# Swapping side chains on an antibody against a DUF2007 protein

The target is a bacterial DUF2007 domain-containing protein: MREDCMWTVVYIAANRAQAEMLKNLLSSEGILANTRPAGVSMLGDGLYEVLVLESEADEAHAILCEQALK

The starting antibody Fv, with heavy chain (HC) and light chain (LC) each numbered sequentially, is: VH: EVQLVESGGGLVQPGGSLRLSCAASGFSFSSSDMNWVRQAPGKGLEWVSYIRSDGSKIYYADSVKGRFTISRDNAKNSLYLQMNSLRAEDTAVYYCARGARYIVGFSESISINYWGQGTLVTVSS VL: DIVMTQSPLSLPVTPGEPASISCRSSQSLLNSDGYSLVDWYLQKPGQSPQLLIYLLSIRESGVPDRFSGSGSGTDFTLKISRVEAEDVGVYYCMQNLSLPTFGQGTRLEIK

Computed backbone of the complex, before any changes:
Amino acid sequence: MREDCMWTVVYIAANRAQAEMLKNLLSSEGILANTRPAGVSMLGDGLYEVLVLESEADEAHAILCEQALK
Amino acid sequence: EVQLVESGGGLVQPGGSLRLSCAASGFSFSSSDMNWVRQAPGKGLEWVSYIRSDGSKIYYADSVKGRFTISRDNAKNSLYLQMNSLRAEDTAVYYCARGARYIVGFSESISINYWGQGTLVTVSS
Amino acid sequence: DIVMTQSPLSLPVTPGEPASISCRSSQSLLNSDGYSLVDWYLQKPGQSPQLLIYLLSIRESGVPDRFSGSGSGTDFTLKISRVEAEDVGVYYCMQNLSLPTFGQGTRLEIK
Repeated sequence: MREDCMWTVVYIAANRAQAEMLKNLLSSEGILANTRPAGVSMLGDGLYEVLVLESEADEAHAILCEQALK
Repeated sequence: EVQLVESGGGLVQPGGSLRLSCAASGFSFSSSDMNWVRQAPGKGLEWVSYIRSDGSKIYYADSVKGRFTISRDNAKNSLYLQMNSLRAEDTAVYYCARGARYIVGFSESISINYWGQGTLVTVSS
Repeated sequence: DIVMTQSPLSLPVTPGEPASISCRSSQSLLNSDGYSLVDWYLQKPGQSPQLLIYLLSIRESGVPDRFSGSGSGTDFTLKISRVEAEDVGVYYCMQNLSLPTFGQGTRLEIK
């Protein structure tokens, strides 16, 4: 796992709740994910980045794209 | 350390051909979308071409469509641009550039988050 | 094709003062969900371009918080709250709603 330490953004979530839901979705598919606020949101409002390891980005995109179509 | 090193630039006459190469290291090339972007001397940026990480989607600017061909070899961590029927207006520094693909809402978008040093192509009589 | 028009084309500023760069698109850059698909890039003298801001307002990792982006469907602004000498260069907006197109660039200079 350490040889894949580069993280990349795969999704911009509309709020913290969506970011956590997507993180849980990725985890249920075996993909480790992180979330972080995008920019200046100080109240938990605003956009969130969802990040995965670079080597898993294509698989993550497929999972998240399927979710977005629902 | 992310590196993108372009090569293959040079002087060529109008109507000629040139093949650019880009050697990538320090990141997962096979999981990264790639772009070519050019900059004429003293001018602004112009996007040229895009190729998806697996090669399944390829796009070209109208100004180069039918003359340029983008390709990649993921086993060699290399990106290529075959340029045919070159014109004086193709004179530029050509950048190899990594795309960061992300989803927002129901859309995909691509930002260009790392750029090589560029290679100069001069098309002149 | 979507045309991106920047103003001003040349922007001399005094260090420590704010700077504001405008970008206007020939059509709305809102995707179906209301997000504005605009990036900002900086090319410092003698260097390759670098990403500063994507999706209108999100700073790329390592970009100082004195840079901020904002706007609406066709009008976009990059602001630098306090210009530093290292901020000198040419700033480009770019749309990626369709095939990417860049603005013509704004040269920021220290006067």

All structures and outcomes here are computed predictions, untested at the bench.

## 1. LC Tyr35

Does swapping LC tyrosine 35 to isoleucine damage binding?

Result: It does; predicted binding suffers badly. In CDR-L1, the tyrosine rests against target Leu47, while isoleucine makes no lasting contact. The shorter, branched side chain may lack the reach, though that loss hardly explains so large a drop. The starting design remains the reference.

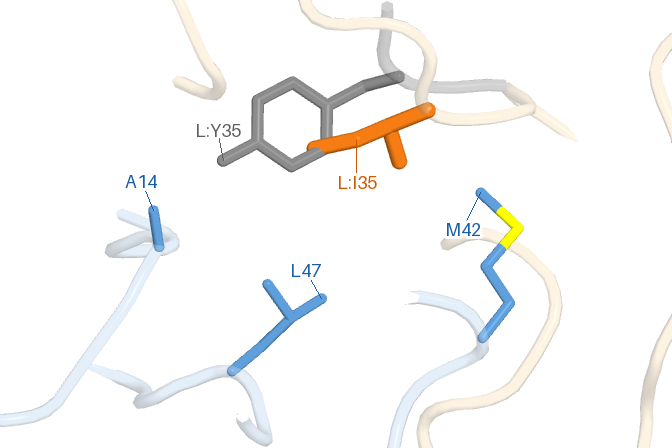
LC tyrosine 35 (old side chain, gray) to isoleucine (new, orange), with target Ala14, Met42 and Leu47 in blue. These views use one predicted model apiece and draw its polar contacts as dashes; the text goes by what most predictions agree on, which may be fewer bonds.

## 2. HC Arg101

Does changing HC arginine 101 to threonine tend to improve or spoil binding?

Result: It tends to spoil it, in the model. This CDR-H3 arginine forms a salt bridge with target Asp58 and both hydrogen-bonds to and packs against target His61. Threonine keeps only the packing, and neighboring HC Tyr102 loses target Val9. Arginine stays.

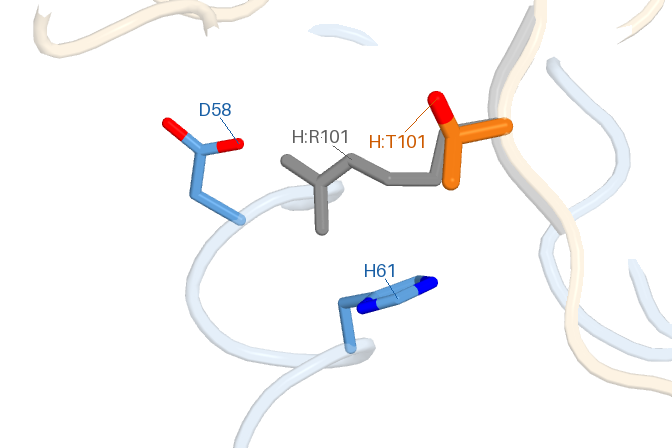
HC arginine 101 to threonine, with target Asp58 and His61.

## 3. HC Arg101

Does HC arginine 101 to serine weaken or strengthen binding?

Result: It weakens predicted binding. Serine hydrogen-bonds to target His61 but gives up the packing and the Asp58 salt bridge. Both small, neutral replacements fall short, suggesting that this helical patch wants arginine's length and charge.

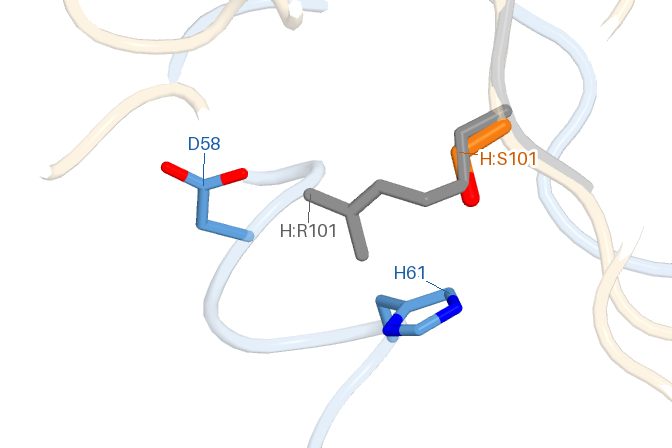
HC arginine 101 to serine, with target Asp58 and His61.

## 4. HC Ser109

Would HC serine 109 to valine be worth keeping?

Result: Yes, predicted binding improves. Neither residue makes steady contact with the target, so contacts don't explain the gain. Valine's branched side chain might help hold CDR-H3 in shape. This variant becomes the reference.

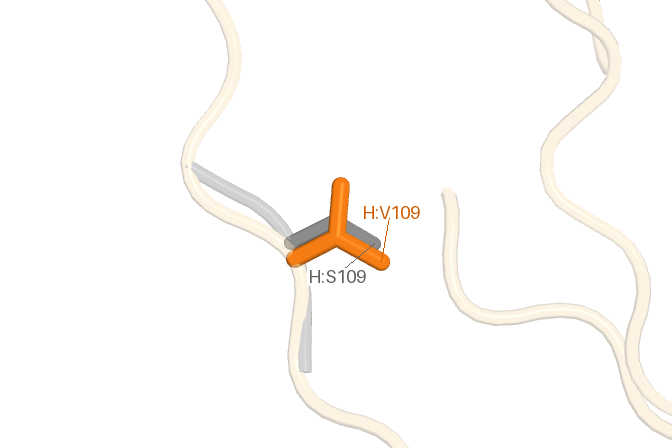
HC serine 109 to valine, with no target residue near enough to draw.

## 5. HC Ser28 and LC Tyr35

Do HC serine 28 to lysine and LC tyrosine 35 to leucine together damage binding?

Result: They do; modelled binding suffers. In CDR-H1, serine lies against target Glu54 and hydrogen-bonds to it through the backbone. Lysine only grazes Glu54 and Ser55, despite its positive charge. Leucine preserves the contact with target Leu47, but LC Ile58 loses that residue, and HC Ser53 loses its hydrogen bond to target Asp58. Neither swap can be blamed alone, and both are dropped.

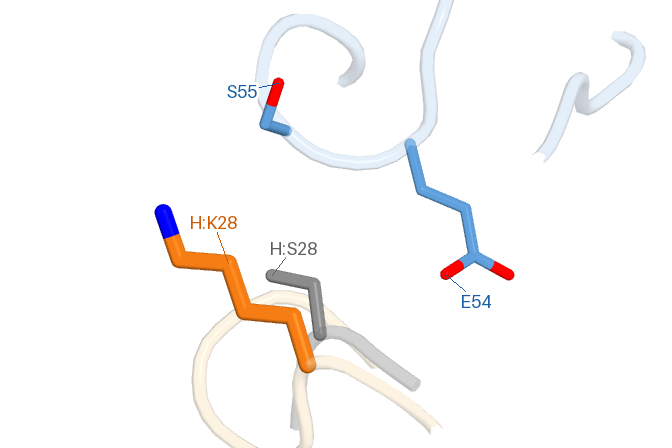
HC serine 28 to lysine, with target Glu54 and Ser55.

## 6. HC Arg98 and LC Leu55

Does pairing HC arginine 98 to alanine with LC leucine 55 to valine improve or spoil binding?

Result: It is predicted to spoil it. Alanine removes CDR-H3's salt bridge to target Glu54, and the shorter valine in CDR-L2 no longer holds target Ile12. HC Tyr114 picks up a hydrogen bond to Glu54, apparently too little to compensate. Either loss could matter, and the reference stands.

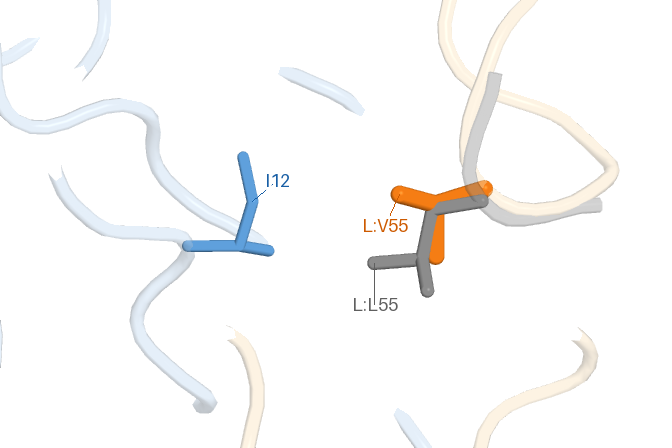
LC leucine 55 to valine, with target Ile12.

## 7. HC Ser28 and Phe106

Do HC serine 28 to threonine and HC phenylalanine 106 to glycine weaken or strengthen binding?

Result: They strengthen it, by prediction. Threonine keeps serine's packing and backbone hydrogen bond with target Glu54. The CDR-H3 phenylalanine only brushes target Leu69 in the reference, and glycine has no steady contact. Shedding an underused ring may help, but the contacts don't settle the cause or which swap deserves credit. Both join HC Val109 in the new reference.

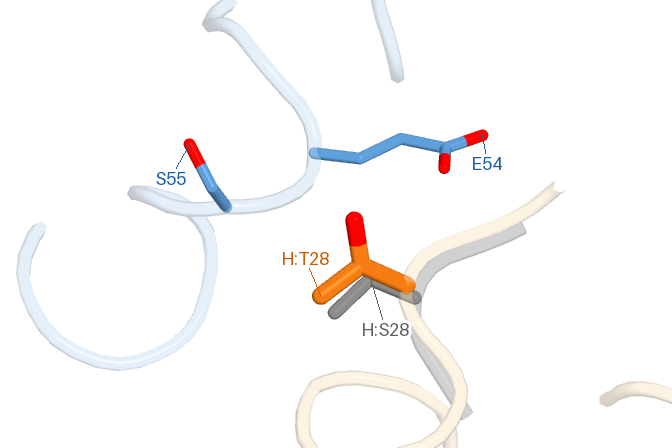
HC serine 28 to threonine, with target Glu54 and Ser55.

## 8. HC Ser111

Is HC serine 111 to alanine worth adopting?

Result: No, computed binding declines. Neither side chain engages the target, and HC Val2 even gains contact with target Met6, so the drop is unexplained. The serine hydroxyl, perhaps a support for CDR-H3, stays.

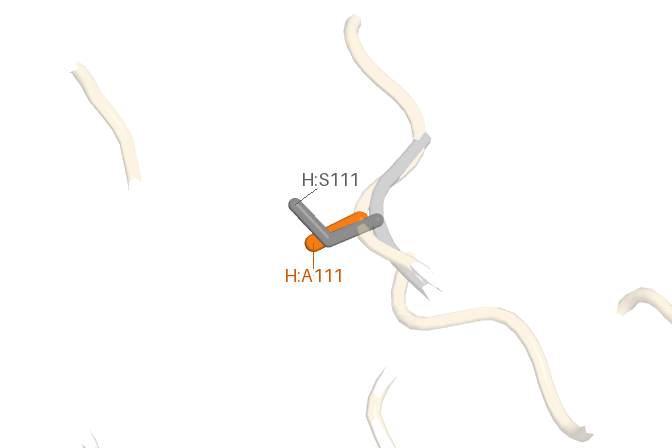
HC serine 111 to alanine, with no target residue within drawing range.

## 9. LC Leu30 and Ser57

Do LC leucine 30 to glutamate and LC serine 57 to threonine harm binding?

Result: They don't; predicted binding is about the same. Position 30 in CDR-L1 has no steady target contact either way, which may be why a charge is tolerated. Threonine in CDR-L2 just skims target Leu47, where serine had no lasting contact. Neither swap is kept.

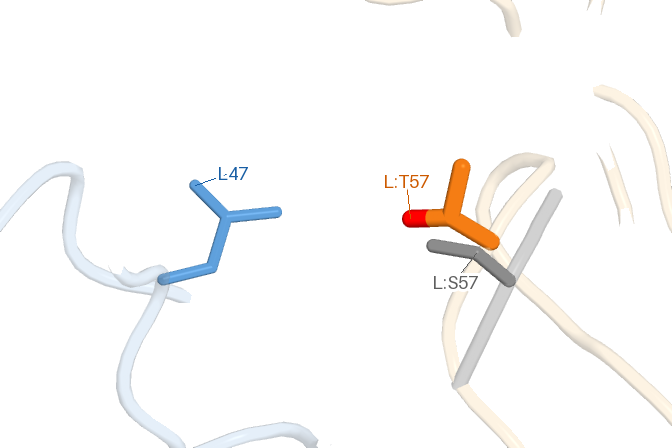
LC serine 57 to threonine, with target Leu47.

## 10. HC Ile110

Does HC isoleucine 110 to valine tend to help or hurt binding?

Result: Seemingly neither, in the model. The swap trims a methyl group from a CDR-H3 residue with no steady target contact. LC Tyr35 regains its packing against target Leu47, without evident benefit. The reference is unchanged.

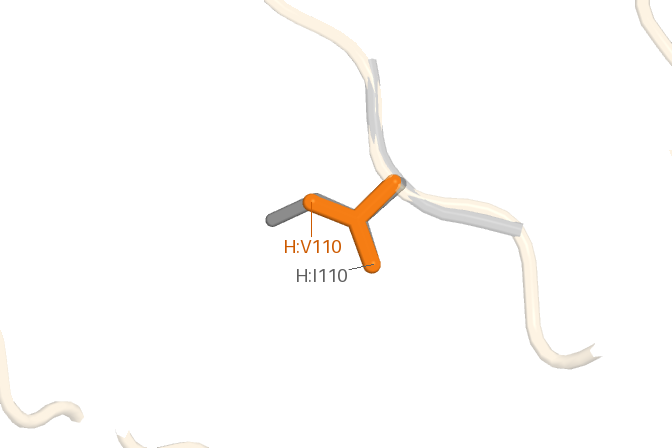
HC isoleucine 110 to valine, with no target residue close enough to show.

## 11. HC Ala100 and LC Ser57

Do HC alanine 100 to leucine and LC serine 57 to threonine weaken or strengthen binding?

Result: Neither; predicted binding is steady. Leucine reaches from CDR-H3 to target Val9, which alanine does not, but HC Tyr102 loses that same partner. One hydrophobic contact seems simply to replace another. Threonine again only skims target Leu47, and both swaps are left behind.

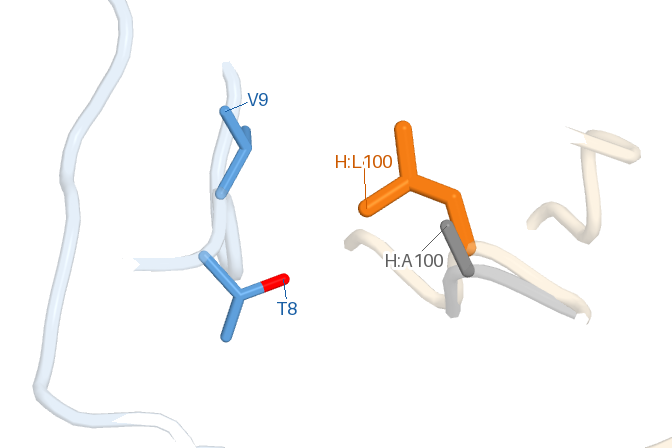
HC alanine 100 to leucine, with target Thr8 and Val9.

## 12. HC Phe27 and Gly105

Would HC phenylalanine 27 to tryptophan plus HC glycine 105 to threonine be worth keeping?

Result: No, modelled binding declines. In CDR-H1, tryptophan presses against target Glu54, which phenylalanine only grazes. In CDR-H3, glycine lightly touches target Tyr11 and Ala68, while threonine hydrogen-bonds to Tyr11. These added contacts don't explain a decline; the larger ring or the loss of glycine's flexibility might strain a loop.

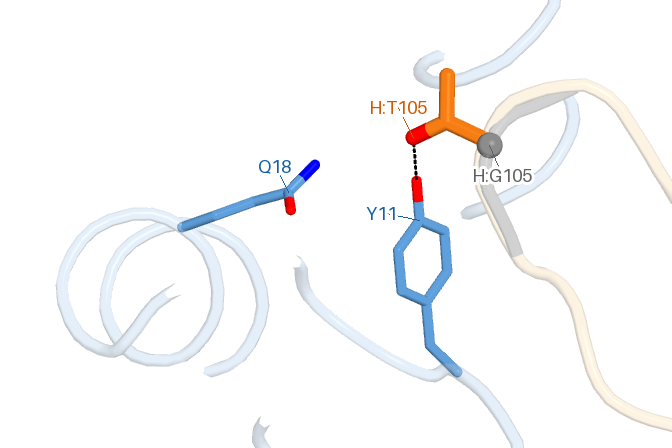
HC glycine 105 to threonine, with target Tyr11 and Gln18.

## 13. HC Gly105 and LC Leu55

Do HC glycine 105 to serine and LC leucine 55 to glutamate damage binding?

Result: They do; predicted binding suffers severely. The variant cannot be placed reliably on the target, so its contacts are unknown. Glutamate would put a charge where leucine meets hydrophobic target Ile12, and serine may restrict the loop beside target Tyr11. Either could contribute, and neither is kept.

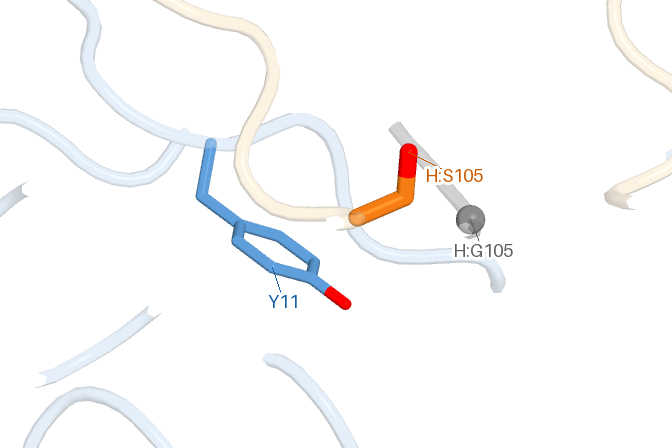
HC glycine 105 to serine beside target Tyr11, with the variant overlaid on the reference's pose.

## 14. HC Tyr102 and LC Gly34

Does combining HC tyrosine 102 to valine with LC glycine 34 to isoleucine improve or spoil binding?

Result: It is expected to spoil it. Tyrosine lies across target Val9, Val10 and Ile12; valine trades Val10 for Tyr11. In CDR-L1, glycine hardly meets target Met42, whereas isoleucine forms a backbone hydrogen bond with it and packs against target Ala14. LC Leu30 also gains Met42, and LC Tyr35 gains Ile12.

However, HC Arg101 loses a hydrogen bond to target His61, and LC Ile58 loses target Leu47. The new CDR-L1 contacts may come at the expense of a better overall fit. The reference holds.

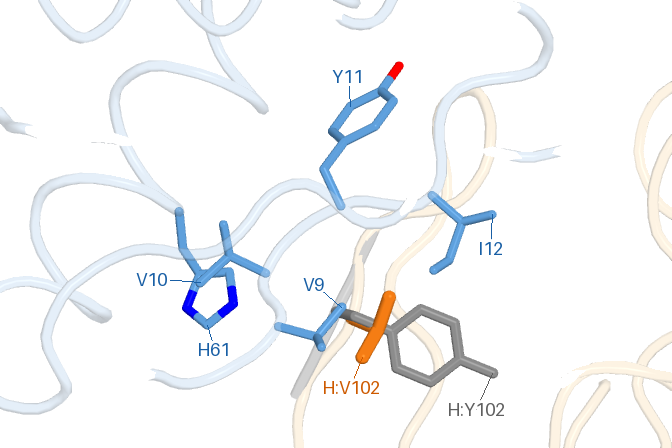
HC tyrosine 102 to valine, with target Val9, Val10, Tyr11, Ile12 and His61.

## 15. HC Ser31 and Ser53

Do HC serine 31 to histidine and HC serine 53 to tyrosine weaken or strengthen binding?

Result: They weaken predicted binding. Histidine in CDR-H1 leans on target Ser55 and Asp58, which serine only brushes. Tyrosine in CDR-H2 replaces a hydrogen bond to Asp58 with packing, and LC Ile58 loses target Leu47. Rings may suit this acidic patch less than small polar groups do, though the two effects can't be separated. Both serines stay.

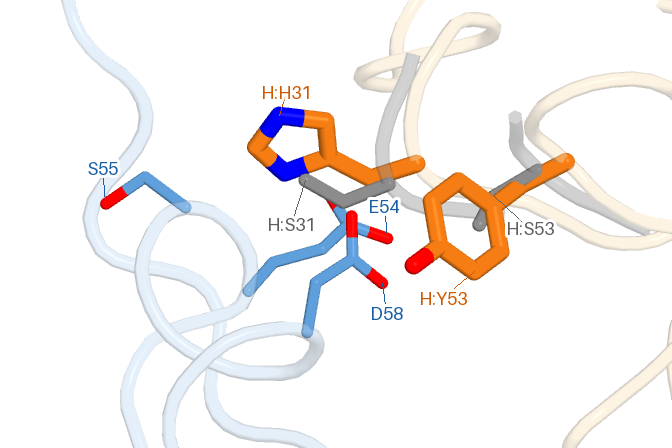
HC serine 31 to histidine and HC serine 53 to tyrosine, with target Glu54, Ser55 and Asp58.

## What this target wants

The best design is variant 7, which carries HC Thr28, Gly106 and Val109. Its interface is modelled with confidence, and its predicted binding is far better than the starting design's.

Its sequence is: VH: EVQLVESGGGLVQPGGSLRLSCAASGFTFSSSDMNWVRQAPGKGLEWVSYIRSDGSKIYYADSVKGRFTISRDNAKNSLYLQMNSLRAEDTAVYYCARGARYIVGGSEVISINYWGQGTLVTVSS VL: DIVMTQSPLSLPVTPGEPASISCRSSQSLLNSDGYSLVDWYLQKPGQSPQLLIYLLSIRESGVPDRFSGSGSGTDFTLKISRVEAEDVGVYYCMQNLSLPTFGQGTRLEIK

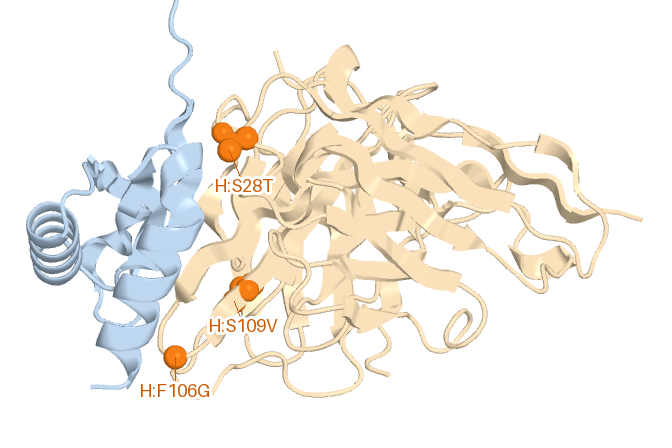
The final complex, with the target pale blue, the binder pale orange and side chains that differ from the start as orange spheres.

The predictions favor a hydrophobic grip on the target's strands. HC Ile103, never swapped here, makes backbone hydrogen bonds with target Val10 and Ile12 while nestling against Tyr11, His61, Leu64 and Cys65. HC Tyr102 and Val104 and LC Tyr54, Leu55 and Ile58 surround target Ile12. LC Tyr54 also hydrogen-bonds to target Glu49, and LC Ile58 covers target Ala38 and Leu47.

On the helical side, they favor long, positive side chains at HC 98 and 101, paired with target Glu54 and Asp58, and small polar ones at HC 28 and 53. They also favor keeping LC Tyr35 and HC Ser111, and having valine at HC 109, for reasons the contacts leave unclear.

The clearest things to avoid are a small, neutral residue at HC 101 and isoleucine at LC 35. Paired swaps also caution against shrinking or charging LC Leu55, replacing HC Gly105, and adding bulk beside the target's acidic residues. Extra contacts alone are no guarantee of better predicted binding.